Review of an antibody Fv designed against an Hpt domain-containing protein

The target is an Hpt domain-containing protein from an unclassified Psychrosphaera, and the sequence here may be just one domain of it. Its site is a helical surface where charged side chains lie among hydrophobic ones.

Target sequence: MMGEETLLKELLALFIEQTRLEIEGLFELLEQKDFIQISHVCHALKGAASNIGANKLNAICFKLELASGSTDISNCLELMQELNDEYVAFKSAIEHELK

Starting Fv: VH: QVQLQESGPGLVKPSETLSLTCTVSGGSIDDSDYKWGWIRQPPGKGLEWIGSINYTENAQYNPSLKSRVTISVDTSKNQFSLKMNSMTAADTAVYYCARLDRILDPRLNVPISSFFAYWGQGTLVTVSS VL: QSALTQPPSVSGAPGQRVAISCTGSSAQNFVISYLHWYQQLPRTAPKLLIYGDNKRRSGVPDRFSGSQSGTSASLVITGLQPEDEADYFCQSRDYIRSADVFGTGTKVTVL

This is the structural model for those sequences.
């Protein structure tokens, strides 16, 4: 019980850094047209977002996972940009609680 | 270990095409872990990325140069090349080839994010009438 | 038009600390883009110093360090040495334009 707040802050910090890494990775994978790996990254990120209650990030990841199956580069890029925008908003909202 | 060496003419006439080759040794150009790039630097100025290509020949180019640049790969010779059409005096620069390495995602083991890990020595190309 | 702006020059005496900023024009794109740093000694090719914001390449002294925050990144040199006199460039990727972008460059002068 006493370490519960500290553990949550650590999990959020790890989520923020890992999500940053994987969003950049999604842009790189799209440039390579590696839709299989895009799907895998989206699936993992969707699960991580669900675990911490980041509902908007989770919803975008779900759409992007579906879009990767259709191999529509333009749609994937648009969703990746939306994901980045929501990540920036999420990170900004959380930073006060991590200080 | 990996070494890159630019080769090609040092002098190009205005309106003509520059053709440069980068020979790679100590590594293989068709390695999926890497991309291969061209960068230039006008004398006394900063660095400008020209373009990059991967082993599947998927190329990307600086939008300001895209209409006149082609990058290609010759895996049998372990080389990649730059062609730049319609050269002008503004294109006088040192031209570098480089290998782009990628950061590995520790959770998924997927290569992401690229940086210029190894550079050739550079070759000066002068555009002169 | 540069997407990555650096001061044109910084200077310091031997042993002192200097910092070089690298500022992106798009905070949203800059936040996810890893920053990389290169040293270019006079009349030589650039060499990688720092990749992934803060990771030193093998052989780079620990007096070089990098950091990144929302709208800017920094390369810090502590214990400044005469051999550190060089040009320094940051670099990242513009994922909107699918382009690698170098910073405007900073000349470090050792006094």
């Amino acid at each position: 019980m006493m370490g519960e707040e500290t553990l949550l802050k650590e999990l959020l910090a790890l989520f923020i850094e890992q999500t940053r890494l994987e969003i950049e990775g999604l842009f790189e994978l799209l440039e390579q047209k590696d839709f299989i790996q895009i799907s895998h990254v989206c699936h993992a990120l969707k699960g991580a977002a669900s675990n911490i209650g980041a509902n908007k990030l989770n919803a975008i990841c779900f759409k992007l996972e579906l879009a990767s199956g259709s191999t529509d580069i333009s749609n994937c890029l648009e969703l990746m940009q939306e994901l980045n925008d929501e990540y920036v908003a999420f990170k900004s909202a959380i930073e006060h609680e991590l200080k | 270990q990996v070494q890159l060496q630019e080769s090609g003419p040092g002098l190009v006439k205005p309106s003509e095409t520059l053709s440069l080759t980068c020979t790679v040794s100590g590594g293989s150009i068709d390695d999926s872990d890497y991309k291969w790039g061209w960068i230039r630097q006008p004398p006394g100025k900063g660095l400008e990325w020209i373009g990059s290509i991967n082993y599947t020949e998927n190329a990307q180019y600086n939008p300001s140069l895209k209409s006149r640049v082609t990058i290609s790969v010759d895996t049998s010779k372990n080389q990649f090349s730059l062609k730049m059409n319609s050269m002008t005096a503004a294109d006088t620069a040192v031209y570098y080839c480089a290998r782009l390495d990628r950061i590995l995602d520790p959770r998924l083991n997927v290569p992401i994010s690229s940086f210029f890990a190894y550079w050739g020595q550079g070759t000066l190309v002068t555009v002169s009438s | 038009q540069s997407a990555l702006t650096q001061p044109p020059s910084v200077s310091g005496a031997p042993g002192q600390r200097v910092a070089i900023s690298c500022t992106g024009s798009s905070a949203q794109n800059f936040v996810i883009s890893y920053l990389h740093w290169y040293q270019q000694l006079p009349r030589t090719a650039p060499k990688l110093l720092i990749y992934g914001d803060n990771k030193r390449r093998s052989g780079v002294p620990d007096r070089f360090s990098g950091s990144q925050s929302g709208t800017s990144a920094s390369l810090v040199i502590t214990g400044l040495q005469p051999e550190d006199e060089a040009d320094y460039f940051c670099q990242s990727r513009d994922y909107i334009r699918s382009a690698d972008v170098f910073g405007t460059g900073t000349k470090v002068t050792v006094l």

On the target, the acidic E22, E24, E28 and E31 and the basic R20 are interspersed with L21, I23, G25 and F27. Further along the chain, V41, Q81, N84, Y87 and V88 also belong to the site. Antibody residues are marked heavy or light and numbered sequentially along each chain, while unmarked residues are the target's. Every structure and binding outcome described here is computed rather than measured.

The first mutant is heavy D105N, in CDR-H3. The starting design cannot be placed reliably on the target, so the aspartate has no assignable contacts. The substitution is predicted to boost binding, and this mutant becomes the current lead. The asparagine hydrogen-bonds to the backbone of L21. An amide can donate a hydrogen bond where a carboxylate cannot, and shedding a negative charge probably suits this acidic surface.

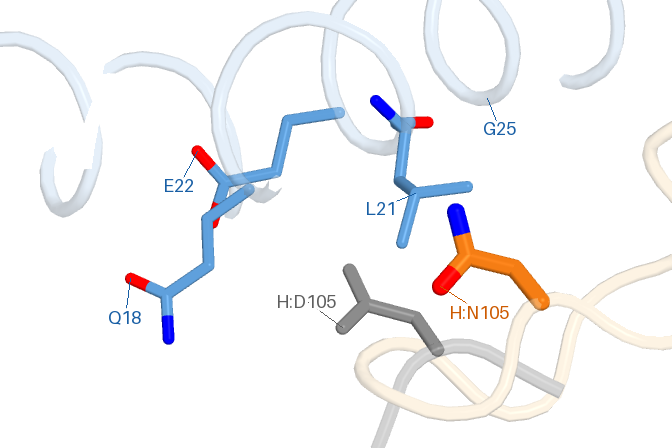
Heavy D105N, with the old side chain in gray, the new one in orange, and target Q18, L21, E22 and G25 in blue. These views use one predicted model apiece and draw its polar contacts as dashes; only those that persist from model to model count as bonds in the text.

Heavy K35V/R107K changes a CDR-H1 lysine with no steady target contact and a CDR-H3 arginine that forms a salt bridge with E22. The pair is predicted to diminish binding sharply and is dropped. No reliable pose remains, so the contacts cannot show which substitution is responsible.

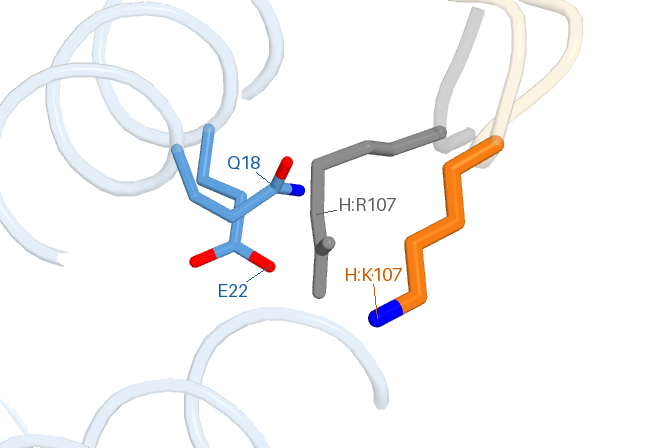
Heavy R107K with target Q18 and E22.

Light Y34L replaces a CDR-L1 tyrosine that rests against L21. It is predicted to boost binding greatly and joins the current lead. The leucine lies against both L21 and E24, and its backbone hydrogen-bonds to E24. Heavy V110 gains contact with G25, while heavy L108 leaves E22, heavy I112 leaves E24 and light I32 leaves R20. Changes this widespread suggest that the smaller side chain lets both chains settle differently on the helix.

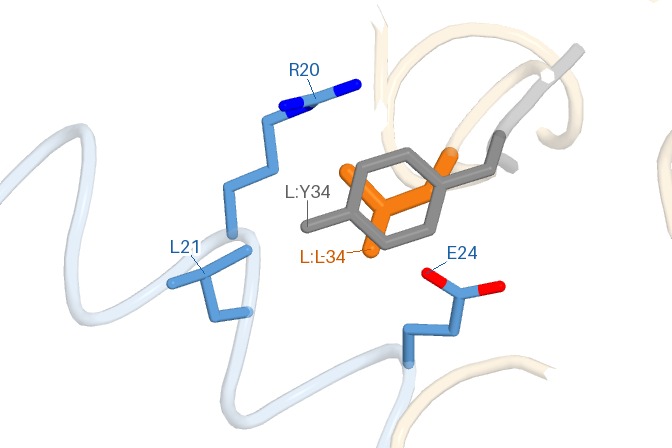
Light Y34L with target R20, L21 and E24.

In heavy I112V/light D53N, the outgoing CDR-H3 isoleucine touches L21 and G25, and the CDR-L2 aspartate forms a salt bridge with R20. Together the substitutions are predicted to diminish binding, so neither is kept. The valine holds only L21, the asparagine merely grazes R20, and light Q28 and light L34 lose their packing against V88 and L21, respectively. Shorter reach and lost charge pairing could both contribute.

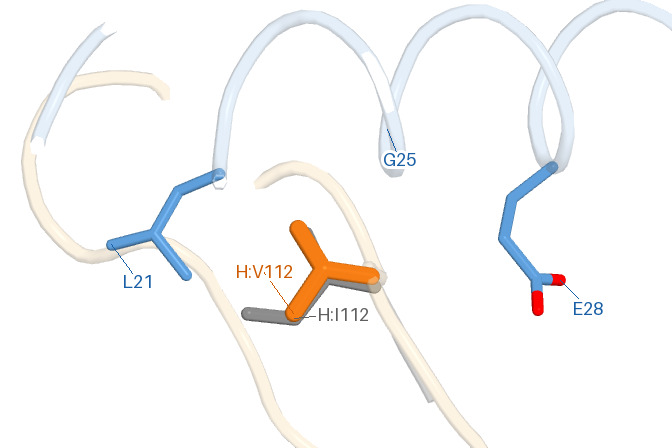
Heavy I112V with target L21, G25 and E28.

Heavy P111G/light N29G alters a CDR-H3 proline that brushes G25, E28 and Q32 and a CDR-L1 asparagine that brushes N84. This mutant is predicted to diminish binding severely, and the current lead stands. The Fv no longer has a dependable placement, perhaps because the glycines make the loops too flexible.

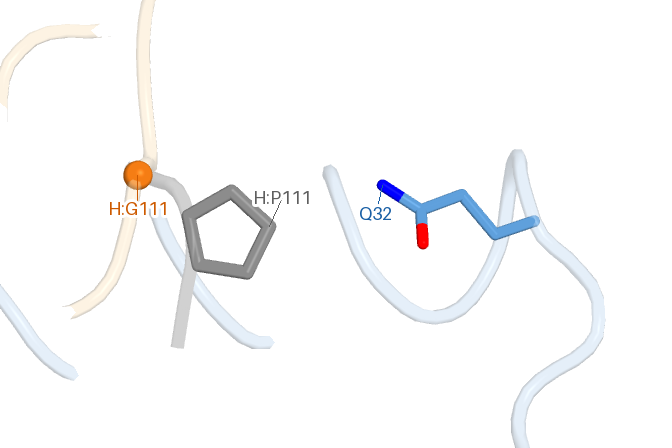
Heavy P111G, laid onto the earlier design's pose, with target Q32.

Heavy S113G/light I32V trims a CDR-H3 serine that skims E24 and E28 and a CDR-L1 isoleucine seated against I23, F27, N84 and Y87. The combination is predicted to boost binding, and both substitutions are carried forward. The glycine still skims the same glutamates, and the valine keeps I23, N84 and Y87 but gives up F27. These contacts do not explain the gain, and neither change can be credited alone.

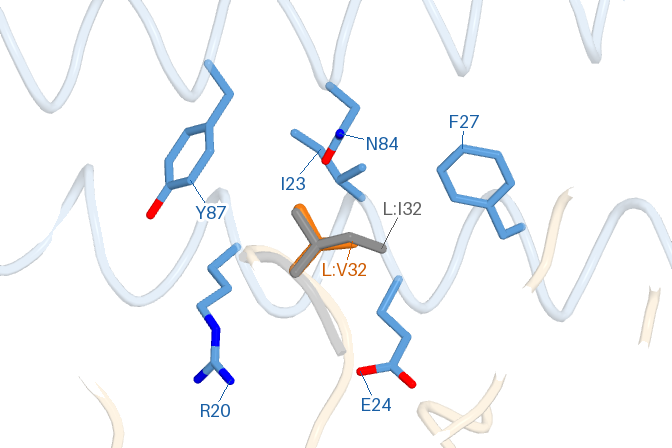
Light I32V with target R20, I23, E24, F27, N84 and Y87.

Next comes heavy N109R/light Y95W. The CDR-H3 asparagine only just reaches Q37, whereas the CDR-L3 tyrosine lies across E24, F27, E28 and E31 and hydrogen-bonds to E24 and E28. Predicted binding is greatly diminished, and the mutant is set aside. The arginine finds no steady partner. The tryptophan preserves the packing but loses the hydrogen bond to E28, while heavy L108 gains contact with E22. Loss of the tyrosine hydroxyl is a plausible cause, though the arginine may share the blame.

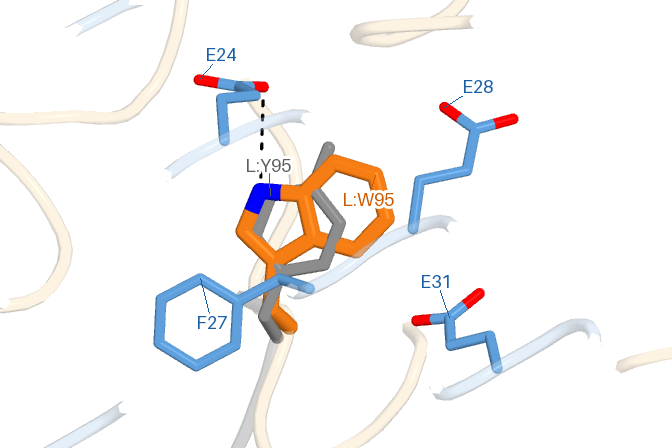
Light Y95W with target E24, F27, E28 and E31.

Light D53N now appears alone, replacing the aspartate paired with R20. It is predicted to diminish binding steeply and is not kept. The asparagine makes no lasting contact, and the backbone hydrogen bonds from light V31 and light S33 to R20 disappear, although light V32 gains one. Since the two side chains are similar in size, the charge probably matters, perhaps by holding R20 in position against CDR-L1.

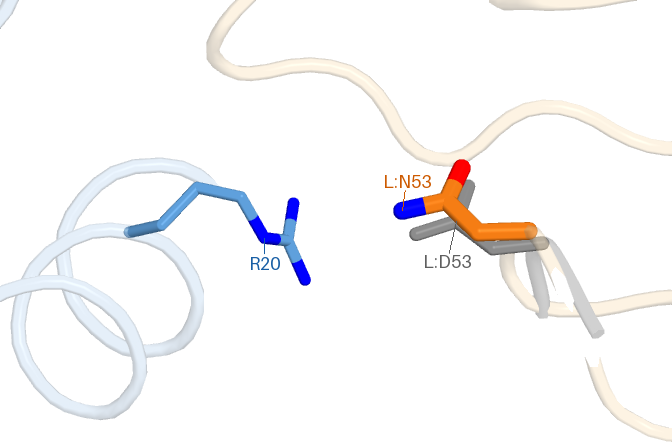
Light D53N with target R20.

Heavy R107K/L108Y changes CDR-H3 neighbors, the arginine paired with E22 and a leucine resting on V41. The mutant is predicted to diminish binding, leaving the current lead in place. Yet the lysine retains the salt bridge, and the tyrosine keeps V41 while adding packing and a hydrogen bond to E22. The contacts do not account for the loss, a reminder that added interactions need not improve a design.

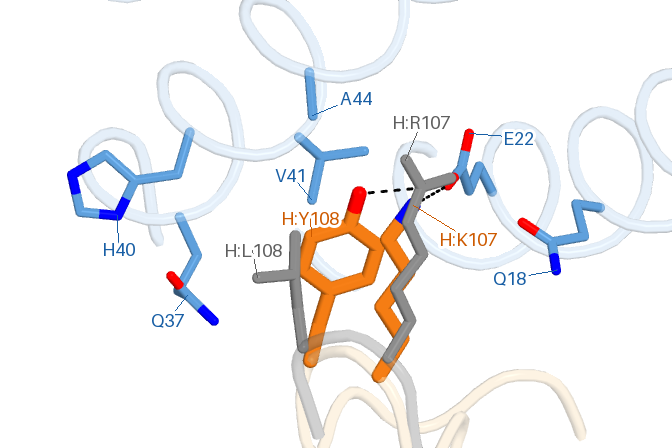
Heavy R107K/L108Y with target Q18, E22, Q37, H40, V41 and A44.

Light N29K replaces the CDR-L1 asparagine in glancing contact with N84. Diminished binding is predicted, so the asparagine stays. The lysine touches N84 just as faintly, and the contacts offer no clear reason for the difference.

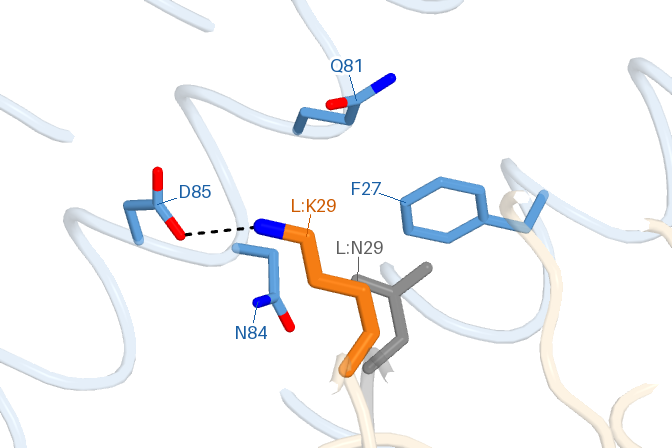
Light N29K with target F27, Q81, N84 and D85.

Light V32W exchanges the CDR-L1 valine that sits against I23, N84 and Y87. The substitution is predicted to diminish binding drastically and is rejected. The complex has no reliable pose. Valine and isoleucine both fit here, so the much larger indole probably exceeds the available space.

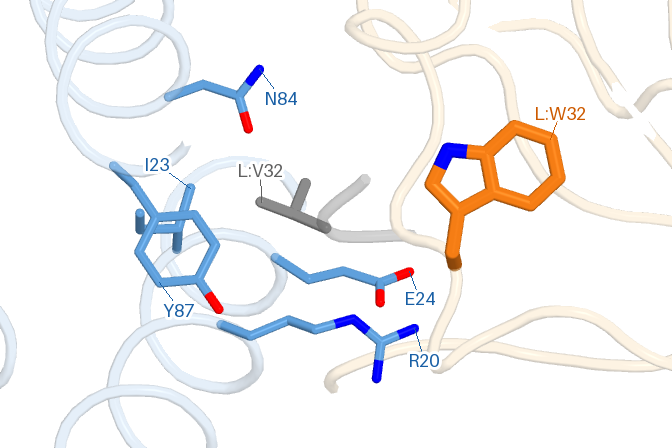
Light V32W, laid onto the earlier design's pose, with target R20, I23, E24, N84 and Y87.

Heavy R107D reverses the charge of the CDR-H3 residue that pairs with E22. The reversal is predicted to diminish binding and is not adopted. The aspartate has no steady target contact, consistent with a lost salt bridge and possible repulsion from E22.

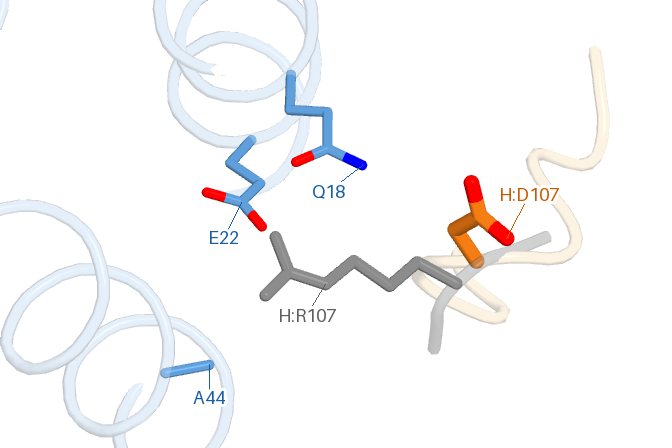
Heavy R107D with target Q18, E22 and A44.

Heavy R107A cuts the same partner of E22 down to a methyl group. This too is predicted to diminish binding, and the arginine remains. The alanine only grazes Q18, although heavy L108 gains packing against E22 and heavy I112 against E24. Since neutral and acidic replacements both fall short, the missing salt bridge is a likelier common cause than repulsion.

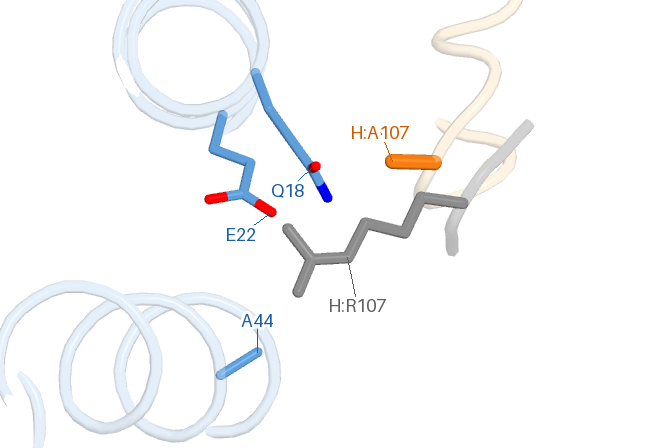
Heavy R107A with target Q18, E22 and A44.

Light S33R/R93Q changes a CDR-L1 serine whose backbone hydrogen-bonds to R20 and a CDR-L3 arginine that forms a salt bridge with E31. The pair is predicted to diminish binding strongly and is discarded. The Fv cannot be placed with confidence. A bulky cation near R20 and the loss of the charge facing E31 are both possible causes.

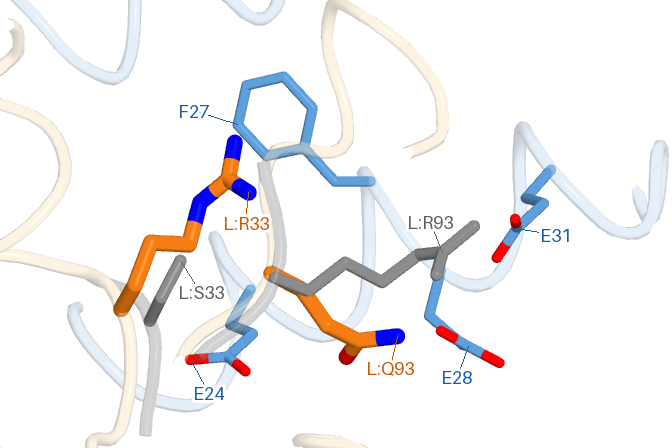
Light S33R/R93Q with target E24, F27, E28 and E31.

Heavy I112Y puts an aromatic ring where the CDR-H3 isoleucine meets L21. It is predicted to diminish binding, so the current lead is unchanged. The tyrosine still touches L21, heavy R102 gains a hydrogen bond to Q32, and heavy L108 picks up E22 and A44. However, heavy Q60 loses its hydrogen bond to E31, heavy V110 leaves G25 and light V32 leaves Y87. The larger ring seems to shift the interface at the expense of better contacts.

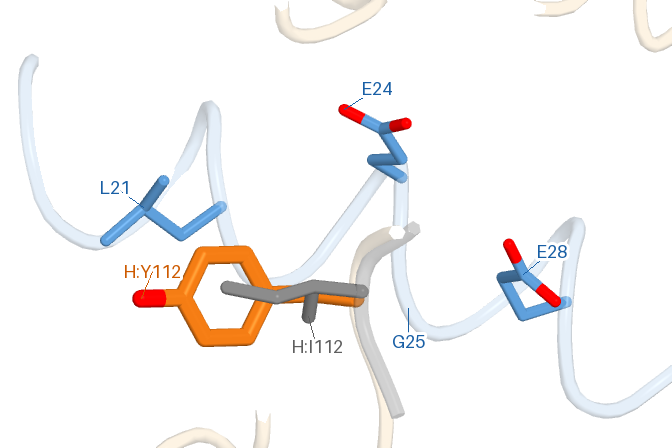
Heavy I112Y with target L21, E24, G25 and E28.

Light Q28D/I96Y replaces a CDR-L1 glutamine that now has no steady contact and a CDR-L3 isoleucine resting on Q81. These substitutions are predicted to boost binding, and both enter the current lead. The aspartate only brushes N84, while the tyrosine keeps Q81, adds packing against F27 and hydrogen-bonds to N84. The ring and hydroxyl offer a plausible explanation, but their effect is not separated from that of the aspartate.

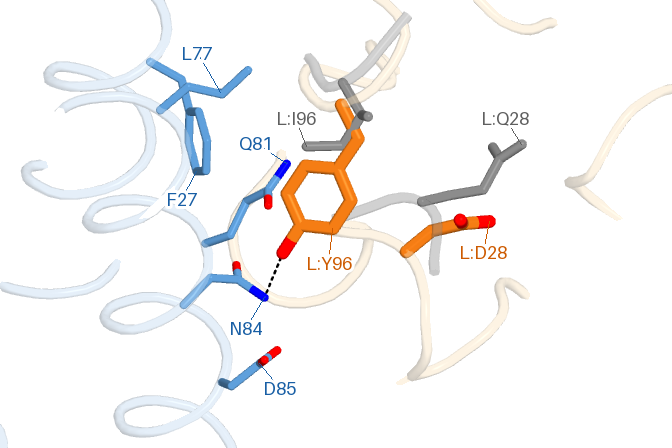
Light Q28D/I96Y with target F27, L77, Q81, N84 and D85.

Light R93F swaps out the CDR-L3 arginine paired with E31. The prediction is for sharply diminished binding, and the arginine is retained. The phenylalanine hardly reaches E31, and heavy V110 loses G25, though light V32 gains packing against R20. A neutral ring cannot replace the salt bridge, whose loss may also have hurt the mutant containing light R93Q.

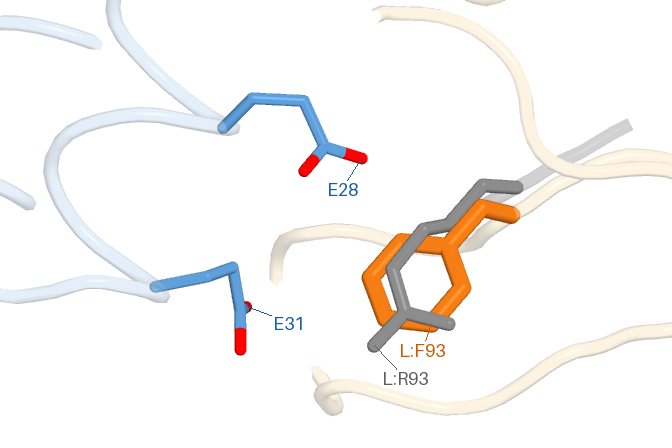
Light R93F with target E28 and E31.

The best design overall carries heavy D105N/S113G and light Q28D/I32V/Y34L/I96Y. Together these are predicted to boost binding greatly over the start, and the interface is modelled with confidence.

Final Fv: VH: QVQLQESGPGLVKPSETLSLTCTVSGGSIDDSDYKWGWIRQPPGKGLEWIGSINYTENAQYNPSLKSRVTISVDTSKNQFSLKMNSMTAADTAVYYCARLDRILNPRLNVPIGSFFAYWGQGTLVTVSS VL: QSALTQPPSVSGAPGQRVAISCTGSSADNFVVSLLHWYQQLPRTAPKLLIYGDNKRRSGVPDRFSGSQSGTSASLVITGLQPEDEADYFCQSRDYYRSADVFGTGTKVTVL

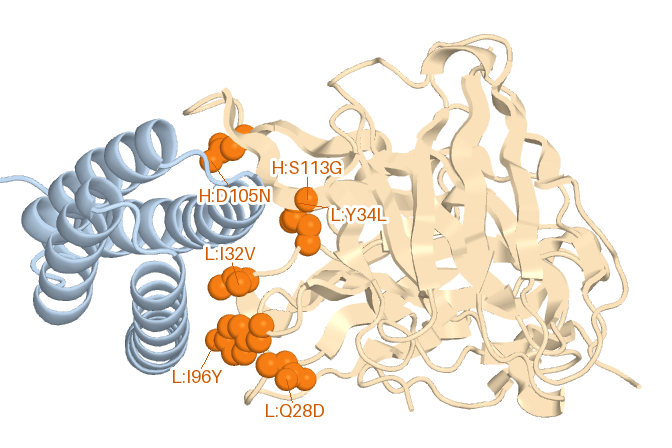
The final complex, with the target in pale blue, the Fv in pale orange, and side chains that differ from the start as orange spheres.

For this target, the predictions favor complementary charges along the helix: aspartate at light 53 for R20, arginine at light 93 for E31, and arginine at heavy 107 for E22. Single substitutions that remove any of these charges diminish predicted binding. In the modelled complex, the backbones of light V31 and light S33 also hold R20, and heavy Q60 hydrogen-bonds to E31.

Between the charges, the predictions favor modest aliphatic side chains: leucine at light 34 against L21 and E24, valine at light 32 against I23, N84 and Y87, and isoleucine at heavy 112 against L21. Heavy L108 and heavy V110 extend this packing to V41, G25 and L29. Tyrosines appear to suit light 95 and light 96, where they both touch F27 and hydrogen-bond to nearby polar residues, although that evidence comes from paired substitutions. Asparagine is favored over aspartate at heavy 105, even though its early hydrogen bond is not among the final contacts. The changes to avoid are broken salt bridges, large aromatics at light 32, light 34 or heavy 112, lysine at light 29, and glycines placed together at heavy 111 and light 29.